User: The target is a putative Se/S carrier protein-like domain-containing protein from a Syntrophomonadaceae bacterium: MNSNLMNIRNYGIITFGSTSYALKAEKIMKRMEKTFMVIPTPREISASCGLAIKLETGLLDEYLQILAREKVSVEEVYRIEEEGRKKILHKVILDSN

The starting design is a minibinder: SGETPEEIIEEIVEDVESGSDDARYYMGKRIDELAEFFVEYAANPKAAVEGIIELVMSRLAGVPEEDREHVRNKMREKMREYIKELQ

A model of the two together, with the target as the first chain:
């Protein structure tokens, strides 16, 4: 179900300002049967909450639209590329919500 | 193992809901596996631990409070121990 996400080298990360928002996001995406993983917020990202969600990069716009519709506040969004031992992070700039 | 965090969480929930002695034995092992995912590479291991504990608790809302608190305490204890071992 989510096993392919463990090994992908190009992915999106969404962080949250509180555990409550992270849990609401998880519930919504799980109920909608969307593909994602709950992960600890990676060491490379500074965030308020210890949980984030990992997803395929191409799904970021869809997931952000769902979360906005459900009034789940998102803190930061990243695209990450892994190349060997390096992670290259691209912070996604969000318009006003 | 090759299990995802979601699969491990589901197994913990199933173990708690079953209430059997065998399930209680395996729950500790599953908590250790989950700690490996959520502690070793976290930006803030303590925050990650509290977050994953609350996720598990949210799936146990139908379980008696006493049993939920037992699971919470066990997860906190084992995951804090894991954090100490990494330091």
């Amino acid at each position: 179900m989510n096993s392919n996400l463990m090994n992908i080298r190009n992915y999106g990360i969404i962080t949250f300002g509180s555990t409550s928002y992270a849990l609401k996001a998880e519930k919504i995406m799980k109920r909608m049967e969307k593909t994602f993983m709950v992960i600890p917020t990676p060491r490379e990202i500074s965030a308020s909450c210890g949980l984030a969600i990992k997803l395929e990069t191409g799904l970021l716009d869809e997931y952000l639209q769902i979360l906005a519709r459900e009034k789940v506040s998102v803190e930061e969004v990243y695209r990450i590329e892994e190349e060997g031992r390096k992670k290259i992070l691209h912070k996604v700039i969000l318009d006003s919500n | 193992s090759g299990e995802t965090p979601e699969e491990i969480i589901e197994e913990i929930v199933e173990d708690v809901e079953s209430g059997s002695d065998d399930a209680r034995y395996y729950m500790g092992k599953r908590i250790d596996e989950l700690a490996e995912f959520f502690v070793e590479y976290a930006a803030n291991p303590k925050a990650a631990v509290e977050g994953i504990i609350e996720l598990v608790m949210s799936r146990l809302a139908g379980v008696p409070e006493e049993d939920r608190e037992h699971v919470r305490n066990k997860m906190r204890e084992k995951m804090r121990e894991y954090i100490k071992e990494l330091q």

Where does it sit?

Reply: It covers the target's strand residues M37 to P40 and L51, the loop from T41 to R43, and helical residues including M6, L23, E26 and K30. All structures and outcomes here are computed, with no measured affinities behind them. Each variant is compared with the template, the best design so far, and changes always refer to the binder.

User: What happens with E10->Q + F38->Y + E40->D + Y41->F?

Reply: On the target, E10 pairs with K30, F38 packs against V38, I39, P40 and L51, E40 hydrogen-bonds through backbone to R43, and Y41 grazes T41 to R43. The variant is predicted to bind worse. Y38 and F41 add hydrogen bonds to target backbone and D40 keeps its bond, but Q10 loses the salt bridge. That loss may matter, though this variant cannot isolate it.

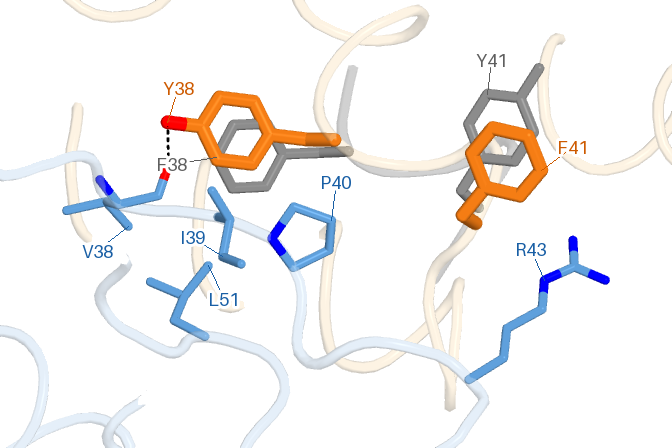
F38->Y and Y41->F beside target V38, P40, R43 and L51, with old side chains gray, new ones orange and target residues blue. Each close-up shows one of several predicted models, with close polar atoms joined by dashes; some don't hold up in repeat predictions, and the text doesn't count them.

User: And E10->D alone?

Reply: E10 forms the salt bridge with target K30. Shortening it is predicted to diminish binding. D10 still makes the bridge, so the contacts offer no clear explanation; perhaps glutamate reaches the lysine more comfortably.

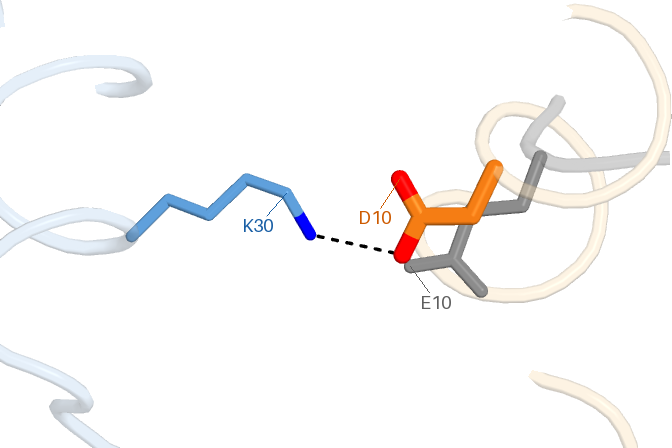
E10->D beside target K30.

User: What about S58->F?

Reply: S58, in the binder's third helix, has no steady contact with the target. Predicted binding is greatly reduced. The ring rests against target L23 and K27, while binder E6 loses its salt bridge to K30. The added bulk probably shifts the binder, at a cost the new packing cannot repay.

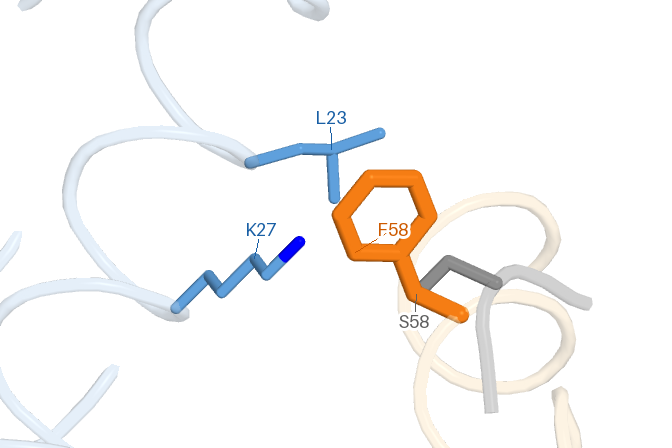
S58->F with target L23 and K27.

User: How does F38->Y do by itself?

Reply: F38, in the second helix, lies against target V38, I39, P40 and L51. The change is predicted to be tolerated, with binding about the same, and the template stays. Tyrosine keeps that packing and hydrogen-bonds to the target's V38 backbone, although binder F37 loses contact with M6. The ring seems to matter more than the hydroxyl.

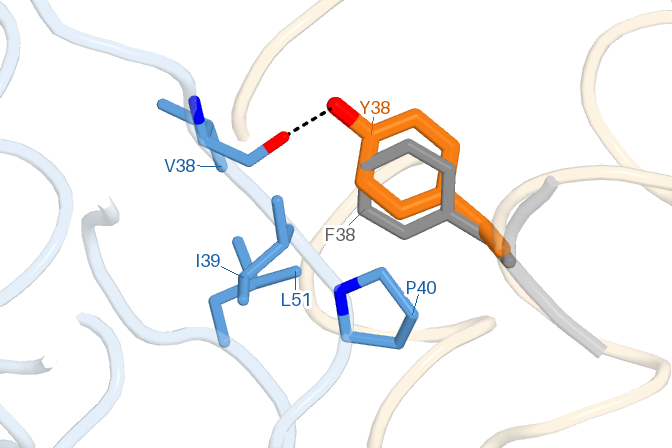
F38->Y among target V38, I39, P40 and L51.

User: What does L55->I do?

Reply: L55, in the third helix, touches target L23, E26 and V38. The variant underperforms in silico. Isoleucine keeps all three partners and adds L51, so lost contacts are not the explanation. Branching close to the backbone may suit this helical position less well.

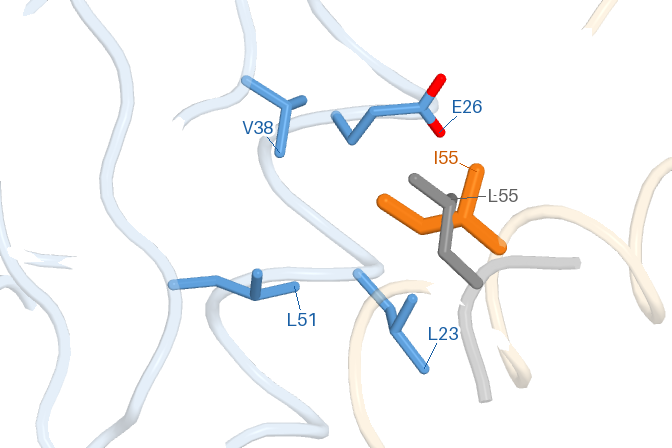
L55->I with target L23, E26, V38 and L51.

User: And A43->G?

Reply: A43 sits in the loop between the second and third helices, making a backbone-to-backbone hydrogen bond with target T41. The change is predicted to boost binding and enters the template. Glycine makes the same bond, and its wider range of backbone angles may let the loop do so with less strain.

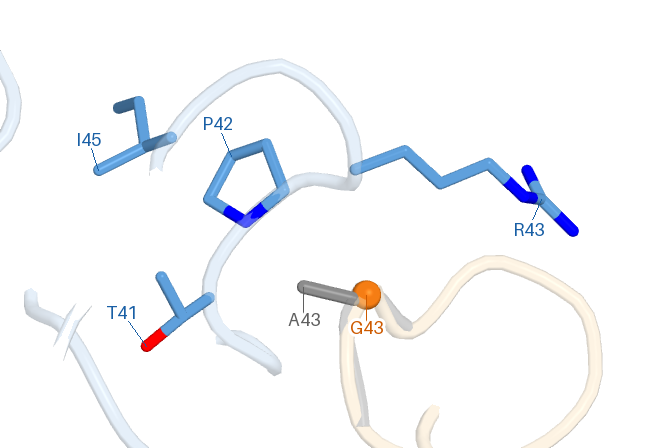
A43->G near target T41, P42 and R43.

User: Next door, what about A42->Y?

Reply: A42 rests against target P40. The change is predicted to be severely damaging. No reliable binding arrangement emerges, so new contacts cannot be described. A plausible reason is that the space beside the proline cannot hold a ring.

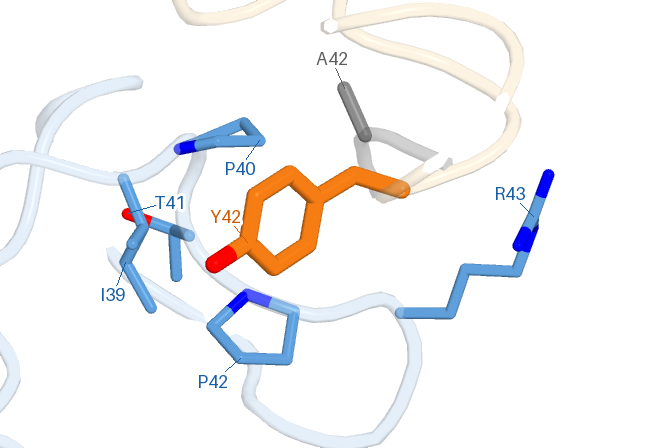
A42->Y, overlaid on the template's pose, with target P40, T41 and R43.

User: And A42->M?

Reply: This replaces the same alanine against target P40 with a flexible chain. It is predicted to bind far worse. M42 finds no steady partner, binder F38 loses target V38 and L51, and binder E10 loses K30. The longer side chain seems to disturb the seating of the whole binder.

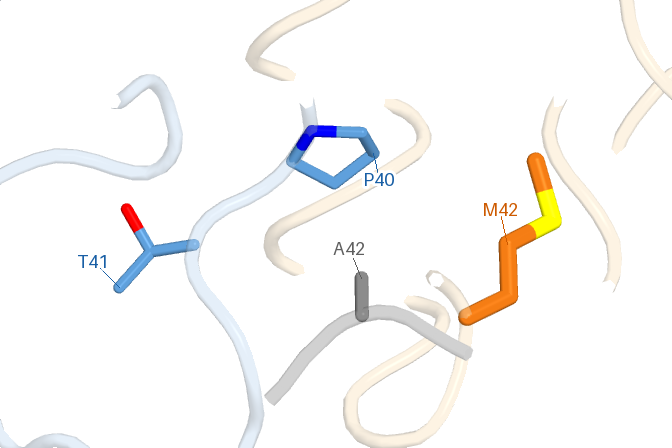
A42->M beside target P40 and T41.

User: How about E3->L + A48->V + E54->K + R59->Q?

Reply: On the target, E3 brushes M6, A48 lies lightly against P40, G50 and L51, E54 touches T19, and R59 bridges to E26 while resting against K30. Predicted binding is sharply reduced, and the placement becomes uncertain. Removing the R59 charge or enlarging A48 could contribute, but the changes cannot be separated.

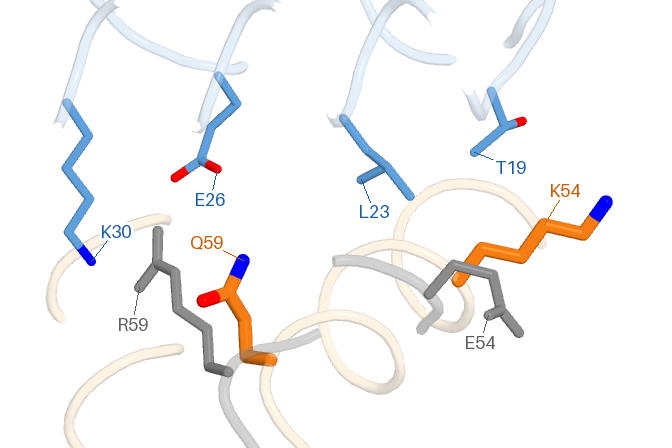
R59->Q and E54->K with target T19, L23, E26 and K30.

User: What of D32->E + F38->Y + Y41->D + L55->K?

Reply: D32 has no steady target partner, F38 covers the patch around target V38 and P40, Y41 grazes R43, and L55 meets L23, E26 and V38. The variant underperforms by a wide margin in silico. K55 gains a salt bridge with target E26, but the bridge from binder E10 to K30 disappears. Since F38->Y alone is tolerated in the predictions, suspicion falls on the others, perhaps the charge placed against target L23 and V38.

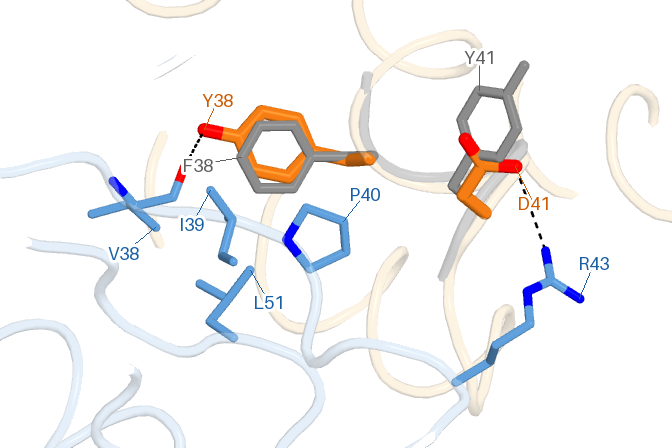
F38->Y and Y41->D with target V38, P40, R43 and L51.

User: And E40->D alone?

Reply: E40, late in the second helix, has a backbone hydrogen bond with target R43. The change is predicted to be damaging. The bond survives, leaving the result unexplained by contacts, though aspartate's weaker preference for helices could play a part.

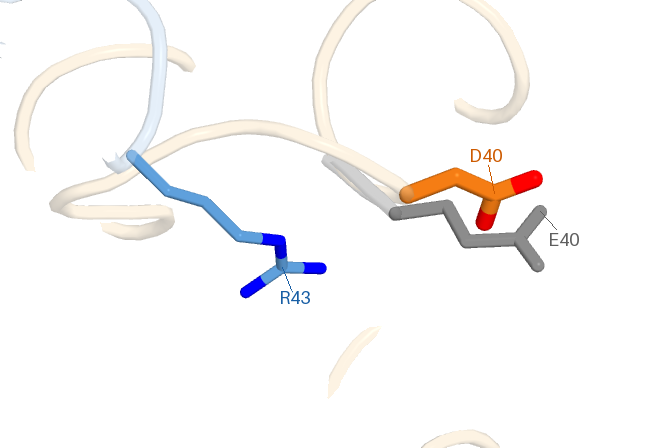
E40->D beside target R43.

User: What about E10->Q + E40->W + A42->D + G51->R?

Reply: E10 pairs with target K30, E40 bonds to R43, A42 touches P40, and G51 skims T19, L23 and L51. The combination is predicted to diminish binding drastically. The binder has no dependable placement. Crowding from the larger residues and loss of the E10 charge are both possible causes.

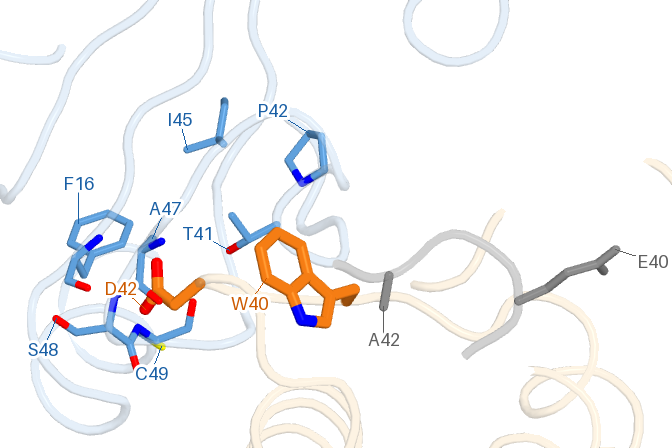
E40->W and A42->D, overlaid on the template's pose, near target F16, T41, P42 and I45.

User: What does P5->A do?

Reply: P5, at the start of the first helix, packs against target M37. Predicted binding is reduced. Alanine only brushes target V38, and binder A42 loses P40. The proline ring probably supplies both a nonpolar contact and a firm start to the helix.

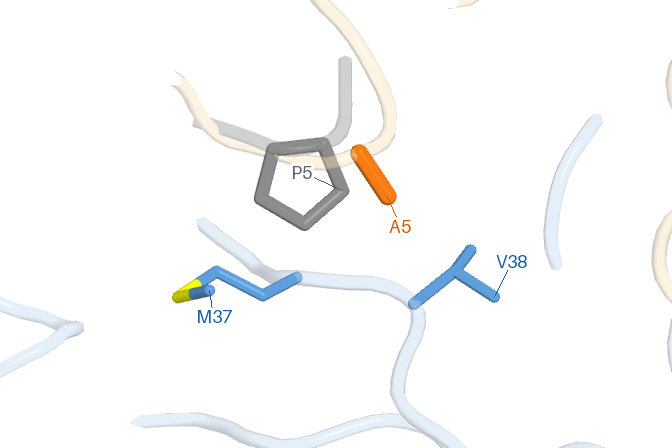
P5->A with target M37 and V38.

User: And A42->S?

Reply: A42 is the alanine against target P40. Serine is predicted to bind worse. It makes only glancing contact with target P40, T41 and R43, and binder G43 loses its bond to T41. Small size is apparently not enough: the position seems to favor a nonpolar group too.

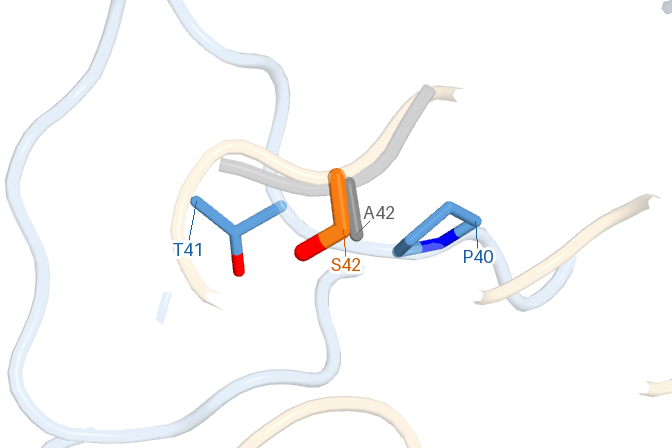
A42->S beside target P40 and T41.

User: How does E3->A + E6->Q + A42->D + L55->M fare?

Reply: E3 brushes target M6, while E6 touches M1 and bridges to K30 but sits near the like-charged E26. A42 meets P40, and L55 meets L23, E26 and V38. The variant underperforms in silico. Q6 packs on target M37 and V38 and bonds to the V38 backbone, and M55 keeps leucine's partners. D42 bridges to target R43 and K87 but approaches E44, and binder G43 loses its T41 bond. Disruption of that loop may outweigh the gains, though no single change can be blamed.

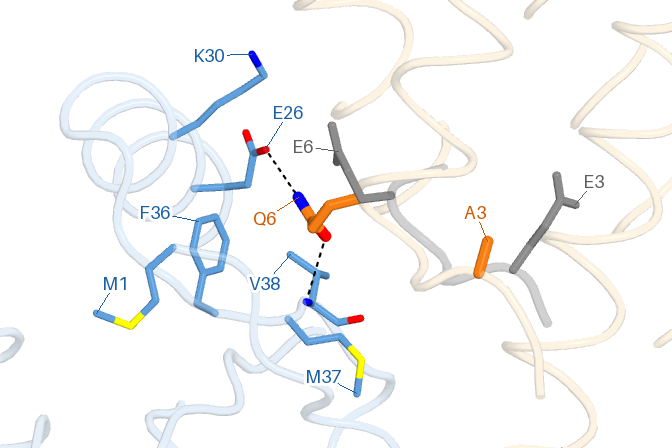
E6->Q and E3->A with target M1, E26, K30, M37 and V38.

User: What about E6->N?

Reply: E6, in the first helix, touches target M1 and lies between attraction to K30 and repulsion from E26. The change is predicted to be advantageous and joins the template. N6 hydrogen-bonds to the backbone of target F36 and V38 and packs against M37, which binder T4 now reaches too. A short, neutral amide probably suits the strand's exposed backbone while removing the repulsion.

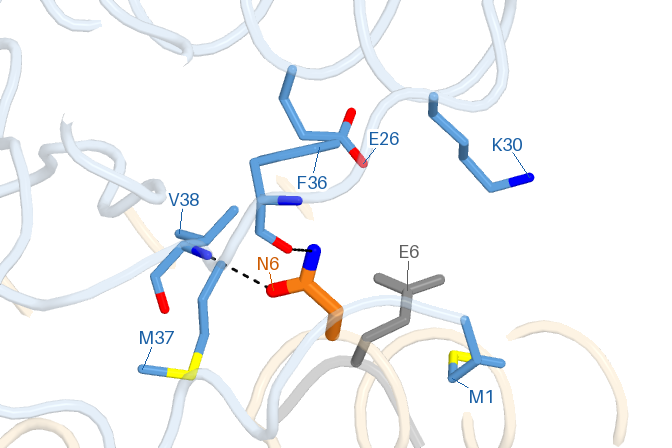
E6->N with target E26, K30, F36, M37 and V38.

User: And I8->L + Y41->N + A47->K + I52->V?

Reply: I8 has no steady target contact. The others touch lightly: Y41 at target P40 to R43, A47 at G50, and I52 at V38 and L51. Predicted binding is improved, and this becomes the template. N41 skims the same residues, K47 brushes target A47, S48 and G50, and V52 grazes only L51. These faint contacts do not explain the gain. The binder's own packing may benefit, but no one change can take the credit.

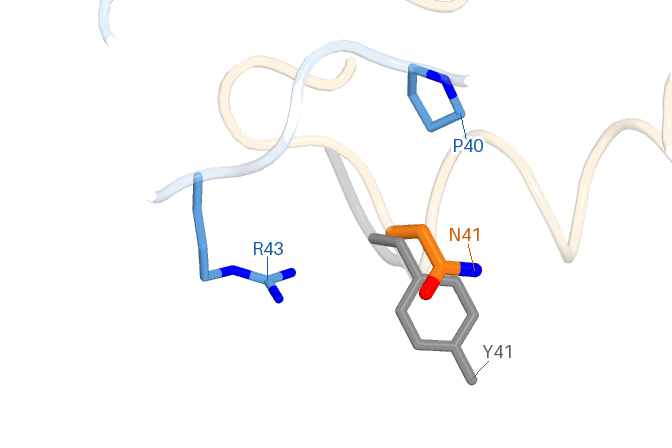
Y41->N near target P40 and R43.

User: What happens with A48->H?

Reply: A48, in the third helix, packs against target P40. The variant is predicted to bind much worse. No convincing complex is modelled, probably because histidine is too large for the gap beside the proline.

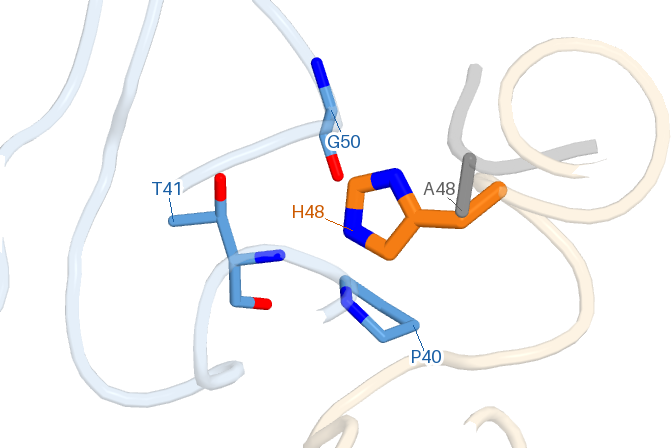
A48->H with target P40, T41 and G50.

User: Which design comes out best overall?

Reply: The one carrying E6->N + I8->L + Y41->N + A43->G + A47->K + I52->V. It is predicted to bind far better than the start, with a confidently modelled interface.

Its sequence is: SGETPNELIEEIVEDVESGSDDARYYMGKRIDELAEFFVENAGNPKKAVEGVIELVMSRLAGVPEEDREHVRNKMREKMREYIKELQ

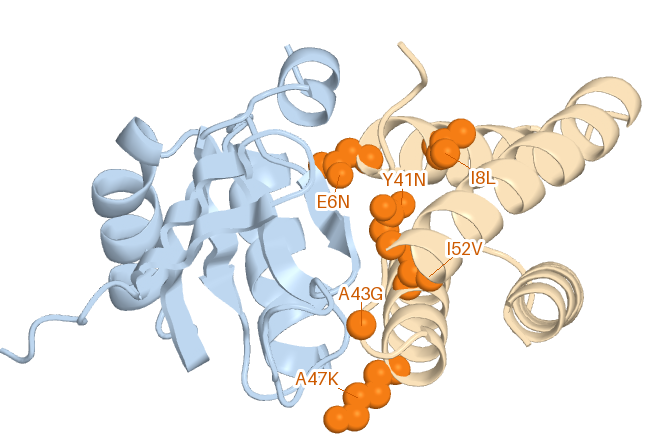
The whole final complex, with the target pale blue, the binder pale orange and side chains that differ from the start as orange spheres.

User: So what does this target want from a binder?

Reply: The predictions favor a close nonpolar fit along the target's M37 to P40 strand, with backbone hydrogen bonds at either end. The binder supplies proline at 5 against M37, phenylalanine or tyrosine at 38 over V38 to P40 and L51, and leucine at 55 against L23 and V38. Alanines at 42 and 48 fit beside target P40.

For hydrogen bonding, they favor asparagine at binder position 6, facing target F36 and V38, glycine at 43, facing T41, and glutamate at 40, facing R43. Binder E10 and R59 complement target K30 and E26, although R59 is never changed alone.

They argue against bulk at binder positions 42, 48 and 58, serine at 42, isoleucine at 55, and shortening the glutamates at 10 and 40. Added contacts alone do not ensure better predicted binding, especially when existing ones are displaced.